The target is a beta-xylosidase from Collinsella aerofaciens, or possibly one domain of it: MTEPYRLDTSYATSFAPGSDLWREEWFVPHAIAPDRVRIAPTGGLLLAGGDSPSSLFDQTLVARRIQDFSFEASTRLDFSPANYNQAAGLVVMYDSRCYATLWVGFDEARGVRVADVLICDNGSFLMPLGDAGRLVLPSEGAVGLRVFATHGTVHFSVDTGEGWRELDCAVAEEMFGDEHVKGPHFTGCMVGIDAVDLTGAGREATFHDFAYRAI

The starting design is a 91-residue minibinder: SPEEIRFAYMQIEQLYNQVALNNSGGKGESAMSNPEVFEELREVIRKFRSYLKDPDHKKKLDELLDEIENSPDPEEEFRELMEFIRKILKR

Backbone model:
């Protein structure tokens, strides 16, 4: 007995050698940085840090369309920032005006890698976790990053090897919609991965996989 | 703080987008003819400037801001500003 036709929006990749992201519905939201996005010979997606998701022209960010009101997206990331200007991770985004990131970054006061959340709300920036809510990470090694939307709210989780831990902040999903974003409306909501190095040194992040599913 | 410095740079990125989008439309008018864009740029540069210690860096920022303000098509001058800030951020 076969099921009737249904639309399946799920996607998963290990970024195997020879992968062609552009044939798997990945895109760059605003501009192409061709030498900043590559599949490693041994597998994994390598992103060389660029400008932040606020940049139309120099960001290193690849994304896929969000196709479901409730969804989950995740990745495993190896990134070792050396300063506050370096970060990499997951982004939920309308466009450069409205987005939220779940990043591995560097807390210079403590001298440690952290998982943290940055929100851009029509050009206004907020880090809602503050010093107390950001999660200290092991000094090295891959970490799991996950965003998930449920009941109209986007949540953020991190896995350092002991299972998923939800961070103590959330964002209304409407922040990524036409009614919230001020100005012209040429784009739609997306989820992606990025690497940021505002120093211009191009610090590299390695993403070992990516998964998206409706929930 | 480092967070405030990063936010200031990201605000400059947002302003550069406005300049670049006007040029891609081919309409011919400078984004800097809009007083609100220039006022916002001045405010962001003043904030970023306050975090610098080197008087030569402060002077260069002032010169770059003046070049942007007086340019009929400031996209290149804006890119020069962003490149200069990146050099500062490497330190």
């Amino acid at each position: 007995m076969t099921e009737p036709y249904r639309l399946d929006t799920s996607y998963a990749t290990s970024f195997a050698p020879g992968s062609d992201l552009w044939r798997e519905e990945w895109f760059v939201p605003h501009a192409i940085a061709p030498d900043r996005v590559r599949i490693a010979p041994t597998g994994g997606l390598l992103l060389a840090g660029g400008d932040s998701p606020s940049s139309l022209f120099d960001q290193t960010l690849v994304a896929r369309r969000i196709q479901d009101f409730s969804f989950e997206a995740s990745t495993r990331l190896d990134f070792s920032p050396a300063n506050y200007n370096q970060a990499a991770g997951l982004v939920v985004m309308y466009d450069s005006r409205c987005y939220a990131t779940l990043w591995v970054g560097f807390d210079e006061a403590r001298g440690v890698r952290v998982a943290d959340v940055l929100i851009c709300d029509n050009g206004s920036f907020l880090m809602p976790l503050g010093d107390a809510g950001r999660l200290v990470l092991p000094s090295e090694g891959a970490v799991g990053l996950r965003v998930f939307a449920t009941h109209g709210t986007v949540h953020f989780s991190v896995d350092t090897g002991e299972g998923w831990r939800e961070l103590d902040c959330a964002v209304a999903e409407e922040m990524f919609g036409d009614e919230h974003v001020k100005g012209p409306h040429f784009t739609g909501c997306m989820v992606g991965i990025d690497a940021v190095d505002l120093t211009g040194a191009g610090r590299e992040a390695t993403f070992h996989d990516f998964a998206y599913r409706a929930i | 703080s480092p967070e405030e410095i990063r936010f200031a740079y990201m605000q400059i990125e947002q302003l550069y987008n406005q300049v670049a989008l006007n040029n891609s439309g081919g309409k011919g008018e400078s984004a800097m003819s809009n007083p609100e864009v220039f006022e916002e740029l001045r405010e962001v540069i003043r904030k970023f400037r306050s975090y610098l210690k080197d008087p030569d860096h402060k002077k260069k920022l002032d010169e770059l801001l003046d070049e942007i303000e007086n340019s009929p098509d400031p996209e290149e001058e804006f890119r020069e500003l962003m490149e200069f800030i990146r050099k500062i951020l490497k330190r």

The site combines strand residues, including the target's L118 and F125, with loops carrying D51 to D58, Y84, N85, L198 and T199. The binder meets it with helices 1 and 4. All structures and effects on binding described here are computed, not measured.

Each trial mutates the template, meaning the best design so far. Mutations carry forward only when the variant replaces it.

## Trial 1: E13L

What does E13L in helix 1 do to predicted binding? It weakens it. The binder's glutamate lies near the like-charged target D51, but hydrogen-bonds to the target's S52, including its backbone. Leucine still touches the target's S54 and S55 but cannot make those bonds, which probably outweigh any repulsion.

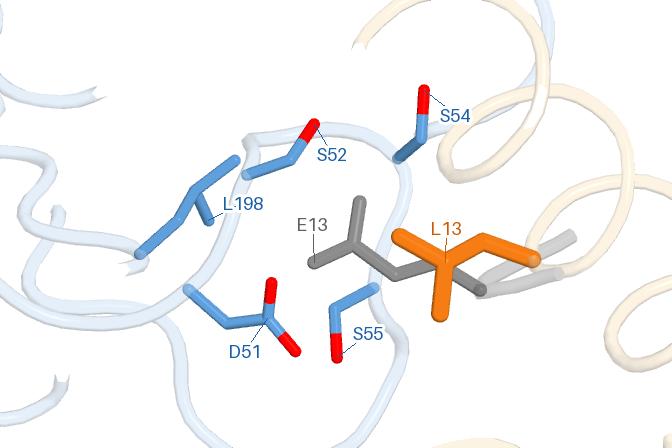
E13L beside target D51, S52, S54 and S55, with the old side chain gray, the new one orange and the target's residues blue. The close-ups each come from a single predicted structure, whose polar contacts are dashed; the text counts only contacts that most of the models share.

## Trial 2: R6W

Is R6W in helix 1 a predicted improvement or a regression? Neither, so the template stays. Arginine hydrogen-bonds to the target's Y84. Tryptophan gives up that bonding but keeps packing against target Y84 and L198, adding N85, W103 and V196. The wider packing seems to offset the loss.

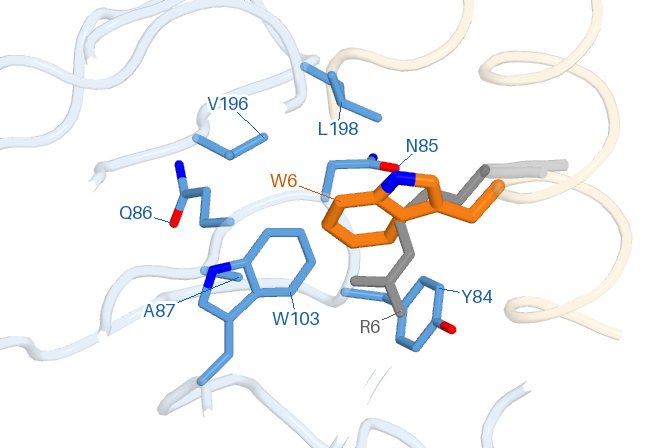
R6W with target Y84, N85, W103, V196 and L198.

## Trial 3: L21N

Is L21N likely to hurt the interaction? Yes, it is predicted to. This helix 1 leucine rests against the target's L56, which asparagine only grazes. A polar amide is presumably a poor partner for that hydrophobic side chain.

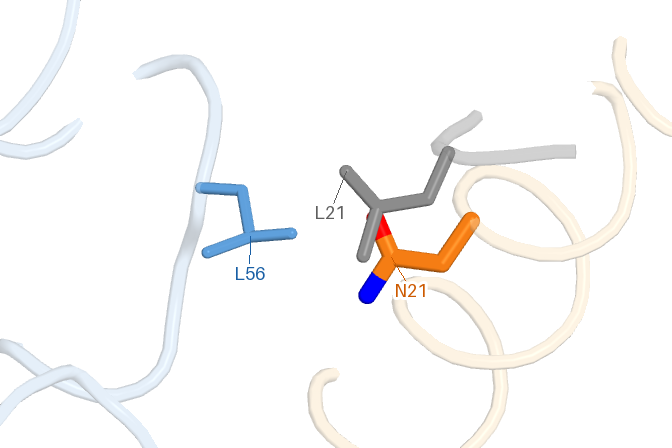
L21N beside target L56.

## Trial 4: L89N

How does L89N in helix 4 affect modelled binding? It strengthens it, and the variant becomes the template. Leucine packs against the target's N85 and L198. Asparagine lies against target N85 and T199 and hydrogen-bonds to the L198 backbone, suggesting that this loop offers a polar partner leucine cannot use.

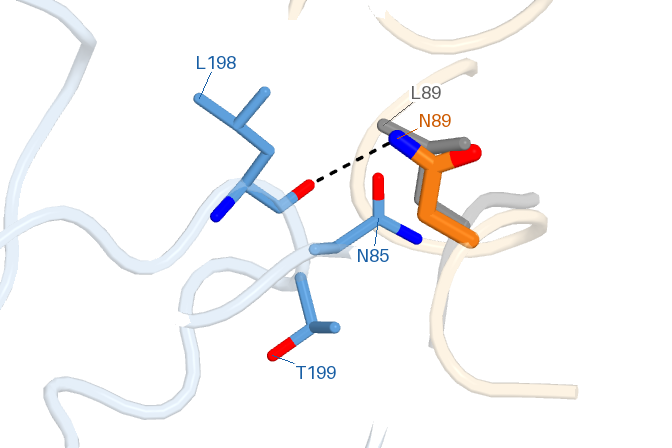
L89N with target N85, L198 and T199.

## Trial 5: P2N, Y9F, M10P

Do P2N, Y9F and M10P in helix 1 make a step forward or back? A large step back, in the prediction. Binder position 2 leaves the target's Y84, F9 lacks the hydroxyl that bonded to target D51, and P10 loses target L118. Proline may also distort the helix, but no single mutation can be blamed.

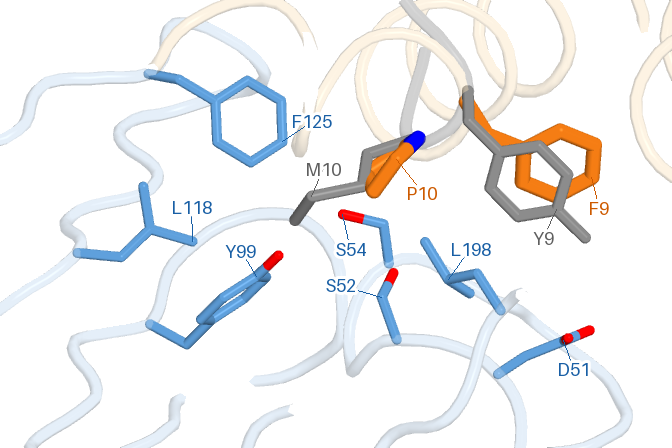
M10P and Y9F with target D51, S52, L118, F125 and L198.

## Trial 6: R86V

Should we expect R86V in helix 4 to harm binding? Yes, severely. Arginine forms a salt bridge with the target's D51, whereas valine only touches target L198. The binder's Y9 and E13 also stop packing against D51, so the positive charge may help organize this whole patch.

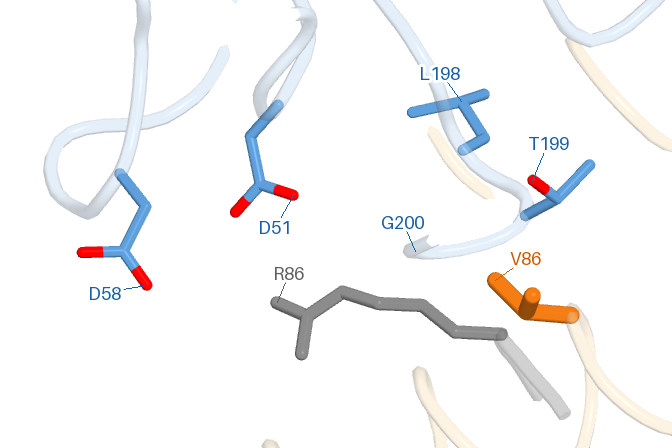
R86V with target D51, D58, L198 and T199.

## Trial 7: F7L, Q11A, L21I

What follows from combining F7L, Q11A and L21I in helix 1? Predicted binding weakens. L7 keeps the phenylalanine's target partners, L118, F125 and M127, and I21 still meets target L56. However, A11 hardly reaches target F125, and the binder's Y9 loses its hold on target D51. These contacts do not single out a cause.

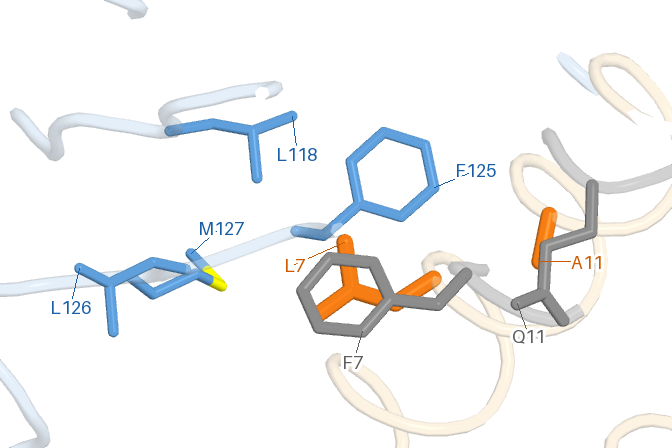
F7L and Q11A with target L118, F125, L126 and M127.

## Trial 8: R86L

Does R86L fare better or worse than the template? Far worse, by prediction. Like valine, leucine touches the target's L198 but forfeits the salt bridge to target D51. A larger hydrophobic side chain apparently cannot stand in for the charge.

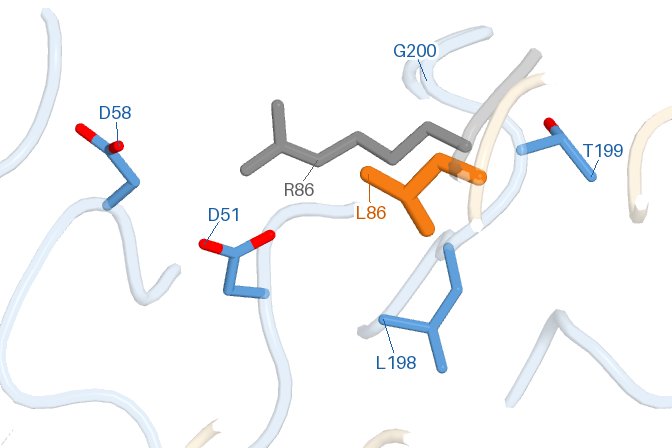
R86L with target D51, D58, L198 and T199.

## Trial 9: E13Q

Is E13Q likely to damage binding? Yes, the predicted loss is large. Glutamine removes the like-charge pairing and hydrogen-bonds to the target's D51 and S52, yet, like leucine, misses the S52 backbone. The binder's N17 and N89 also lose bonds to the target's backbone. Glutamate may seat the helix more precisely, though the size of the drop is hard to explain.

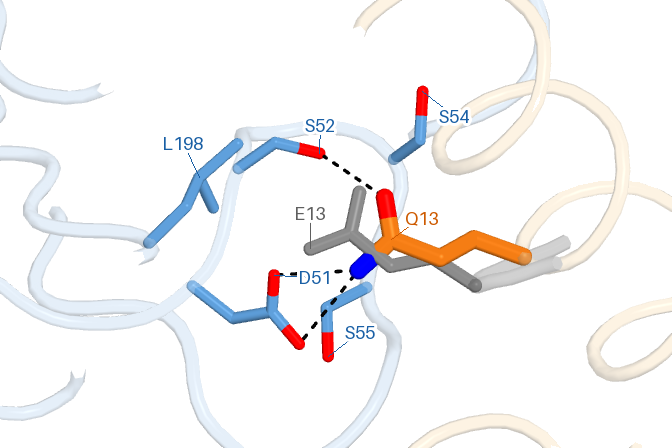
E13Q with target D51, S52, S54 and S55.

## Trial 10: P2E, R6E, N89R

What do P2E, R6E and N89R together do to predicted binding? They weaken it greatly. They alter binder residues that met the target's Y84, N85, L198 and T199, adding or reversing charge at each position. The variant cannot be placed reliably on the target, so there are no new contacts to interpret.

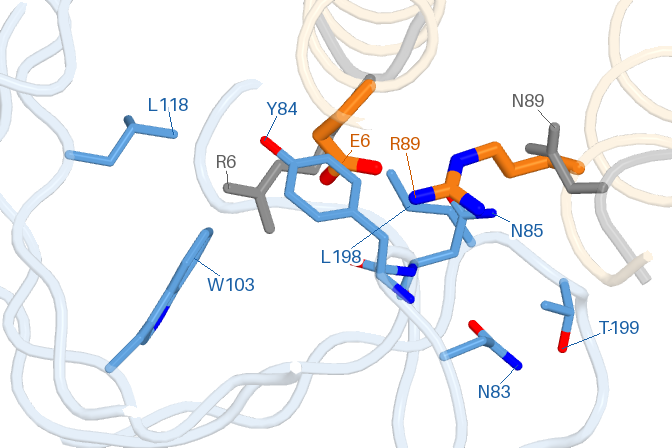
N89R and R6E, laid onto the template's pose, near target Y84, N85, L198 and T199.

## Trial 11: P2N

Is P2N alone a gain or a loss? A predicted gain, giving a new template. At the start of helix 1, asparagine keeps proline's packing against the target's Y84 and adds a hydrogen bond to target E108, a plausible source of the benefit. This suggests that the trouble in trial 5 involved its other mutations.

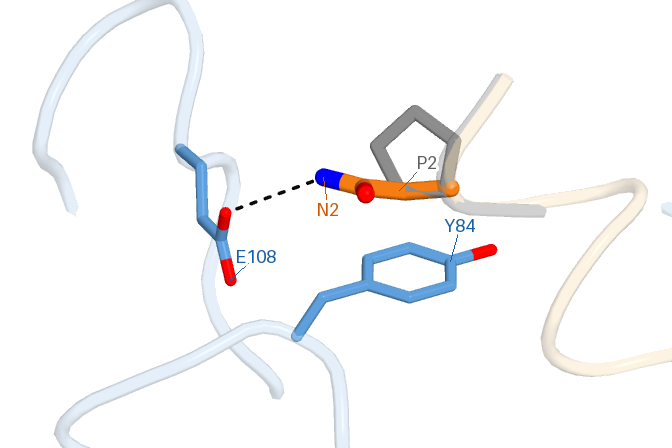
P2N with target Y84 and E108.

## Trial 12: F7K, E13P, Y16R

Are F7K, E13P and Y16R in helix 1 likely to hurt? Yes, predicted binding falls sharply. The original side chains meet the target's F125 patch, S52 and F57, respectively. With no trustworthy placement for the variant, a charge against hydrophobic residues and a proline within the helix remain only suspects.

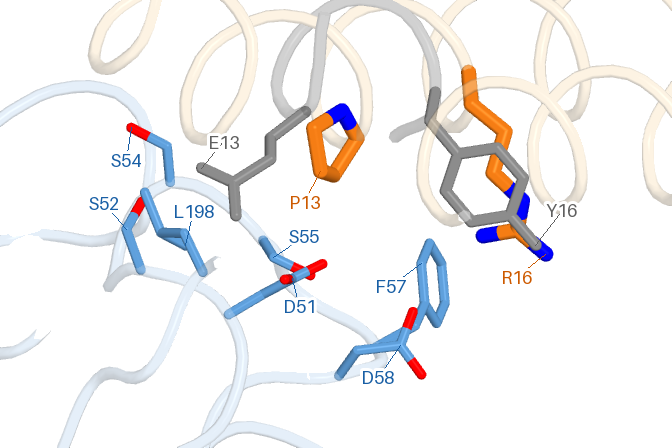
E13P and Y16R, laid onto the template's pose, near target D51, S52, S54 and F57.

## Trial 13: F7L, E13R, K90L

How does modelled binding respond to F7L, E13R and K90L? It becomes much weaker. R13 gains a salt bridge to the target's D51 but drops the bonds to target S52, and the binder's R86 loses its own bridge to D51, perhaps through competition. L7 loses target L118 and L126, while L90 still touches target T199. Their separate effects are unknown.

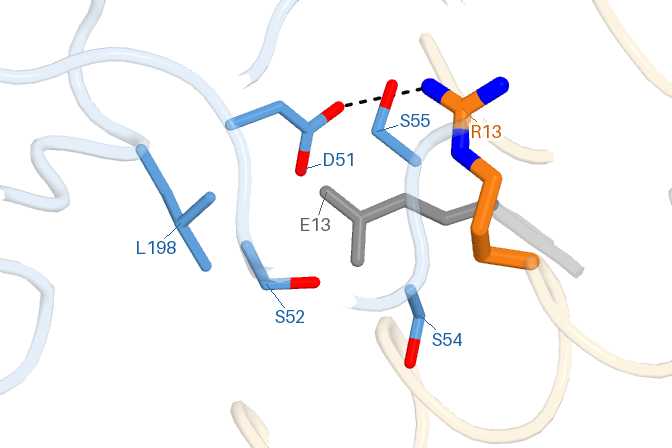
E13R with target D51, S52, S54 and S55.

## Trial 14: Y9L

Is Y9L an improvement or a regression? A predicted regression. Tyrosine packs against the target's D51 and L198 and hydrogen-bonds to D51, while leucine keeps only L198. Since phenylalanine also lost D51 in trial 5, the hydroxyl probably matters.

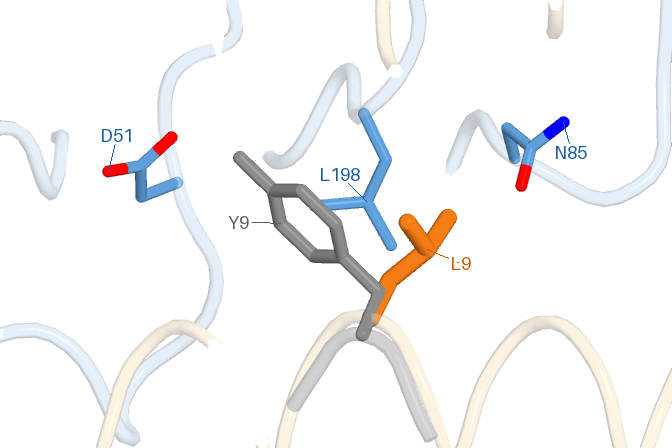
Y9L with target D51, N85 and L198.

## Trial 15: N89D

Would N89D be expected to impair binding? Yes, heavily. Aspartate hydrogen-bonds to the target's Y84 and N85 but abandons target T199 and the L198 backbone. Unlike asparagine, its side chain cannot donate a hydrogen bond, and its charge may be costly to bury.

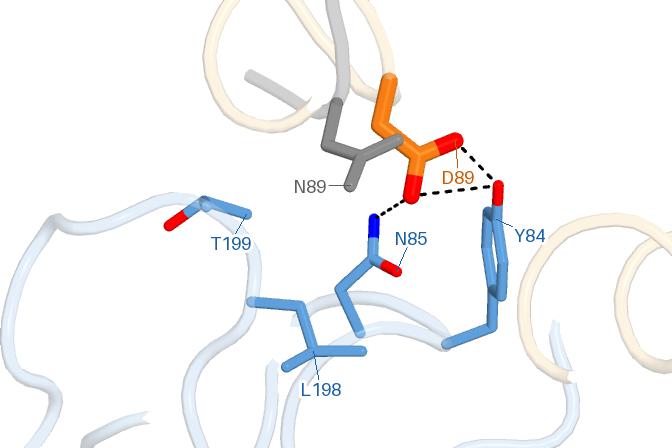
N89D with target Y84, N85, L198 and T199.

## Trial 16: R6L, Y16R, R86K

What is the predicted effect of R6L, Y16R and R86K? Binding strengthens, and the variant becomes the template. L6 gives up the bonds to the target's Y84 and only brushes the surface, while R16 packs against target F57 as tyrosine did. K86 preserves the salt bridge to target D51 and extends its packing to G200. The binder's I5 also gains target Y84, and its Q14 gains G123 and F125. No one mutation can take the credit.

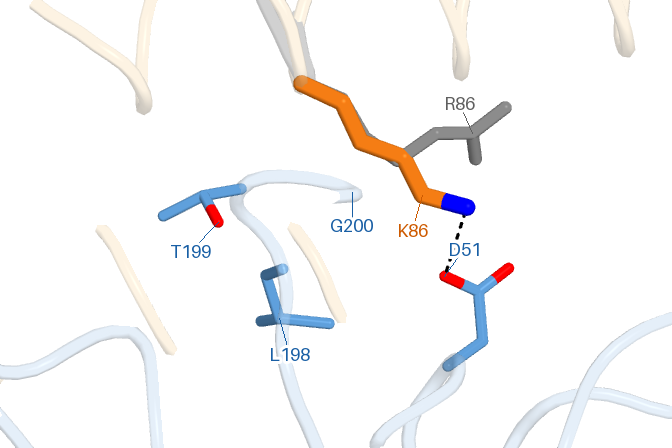
R86K with target D51, L198, T199 and G200.

## Trial 17: L6R, F7D, N89A

Do L6R, F7D and N89A improve on the template or fall short? They are predicted to fall short. R6 regains a hydrogen bond to the target's Y84, but D7 loses target F125, L126 and M127, and A89 cannot bond to the target's L198 backbone. Either loss could contribute.

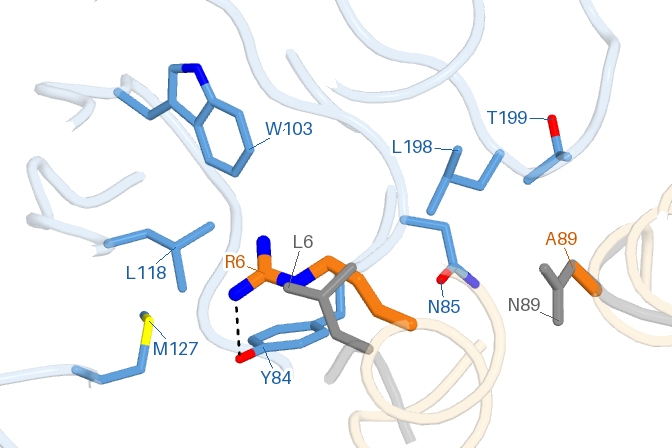
L6R and N89A with target Y84, N85, L198 and T199.

## The resulting design

The best design comes from trial 16 and carries P2N, R6L, Y16R, R86K and L89N. It is predicted to bind far better than the starting design, with a confidently modelled interface.

Its sequence is: SNEEILFAYMQIEQLRNQVALNNSGGKGESAMSNPEVFEELREVIRKFRSYLKDPDHKKKLDELLDEIENSPDPEEEFRELMEFIKKINKR

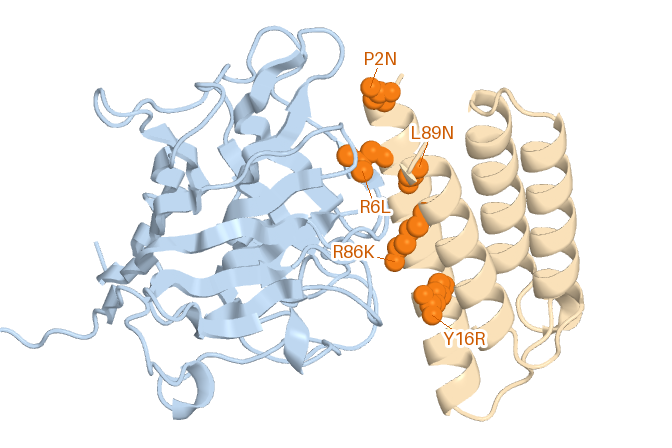
The whole final complex, with the target pale blue, the binder pale orange and side chains that differ from the start shown as orange spheres.

## What this target wants

Around the target's D51 and S52, the predictions favor a polar network: arginine or lysine at binder position 86 for the salt bridge, tyrosine at 9, and glutamate at 13 despite the nearby like charge. They also favor asparagine at binder positions 2 and 89, bonding to target E108 and the L198 backbone, respectively.

Hydrophobic target patches appear to suit the binder's F7 and M10 against F125 and its neighbors, and the binder's L21 against L56, although changes at 7 and 10 are only seen in combinations. Binder Q14 and N17 bond to the target's S54 loop but go untested. Positions 6 and 16 look more tolerant.

The predictions argue against hydrophobic replacements at binder position 86, replacing E13 or Y9, asparagine at 21 and aspartate at 89. More tentatively, they disfavor charge at 7 and proline in the middle of helix 1.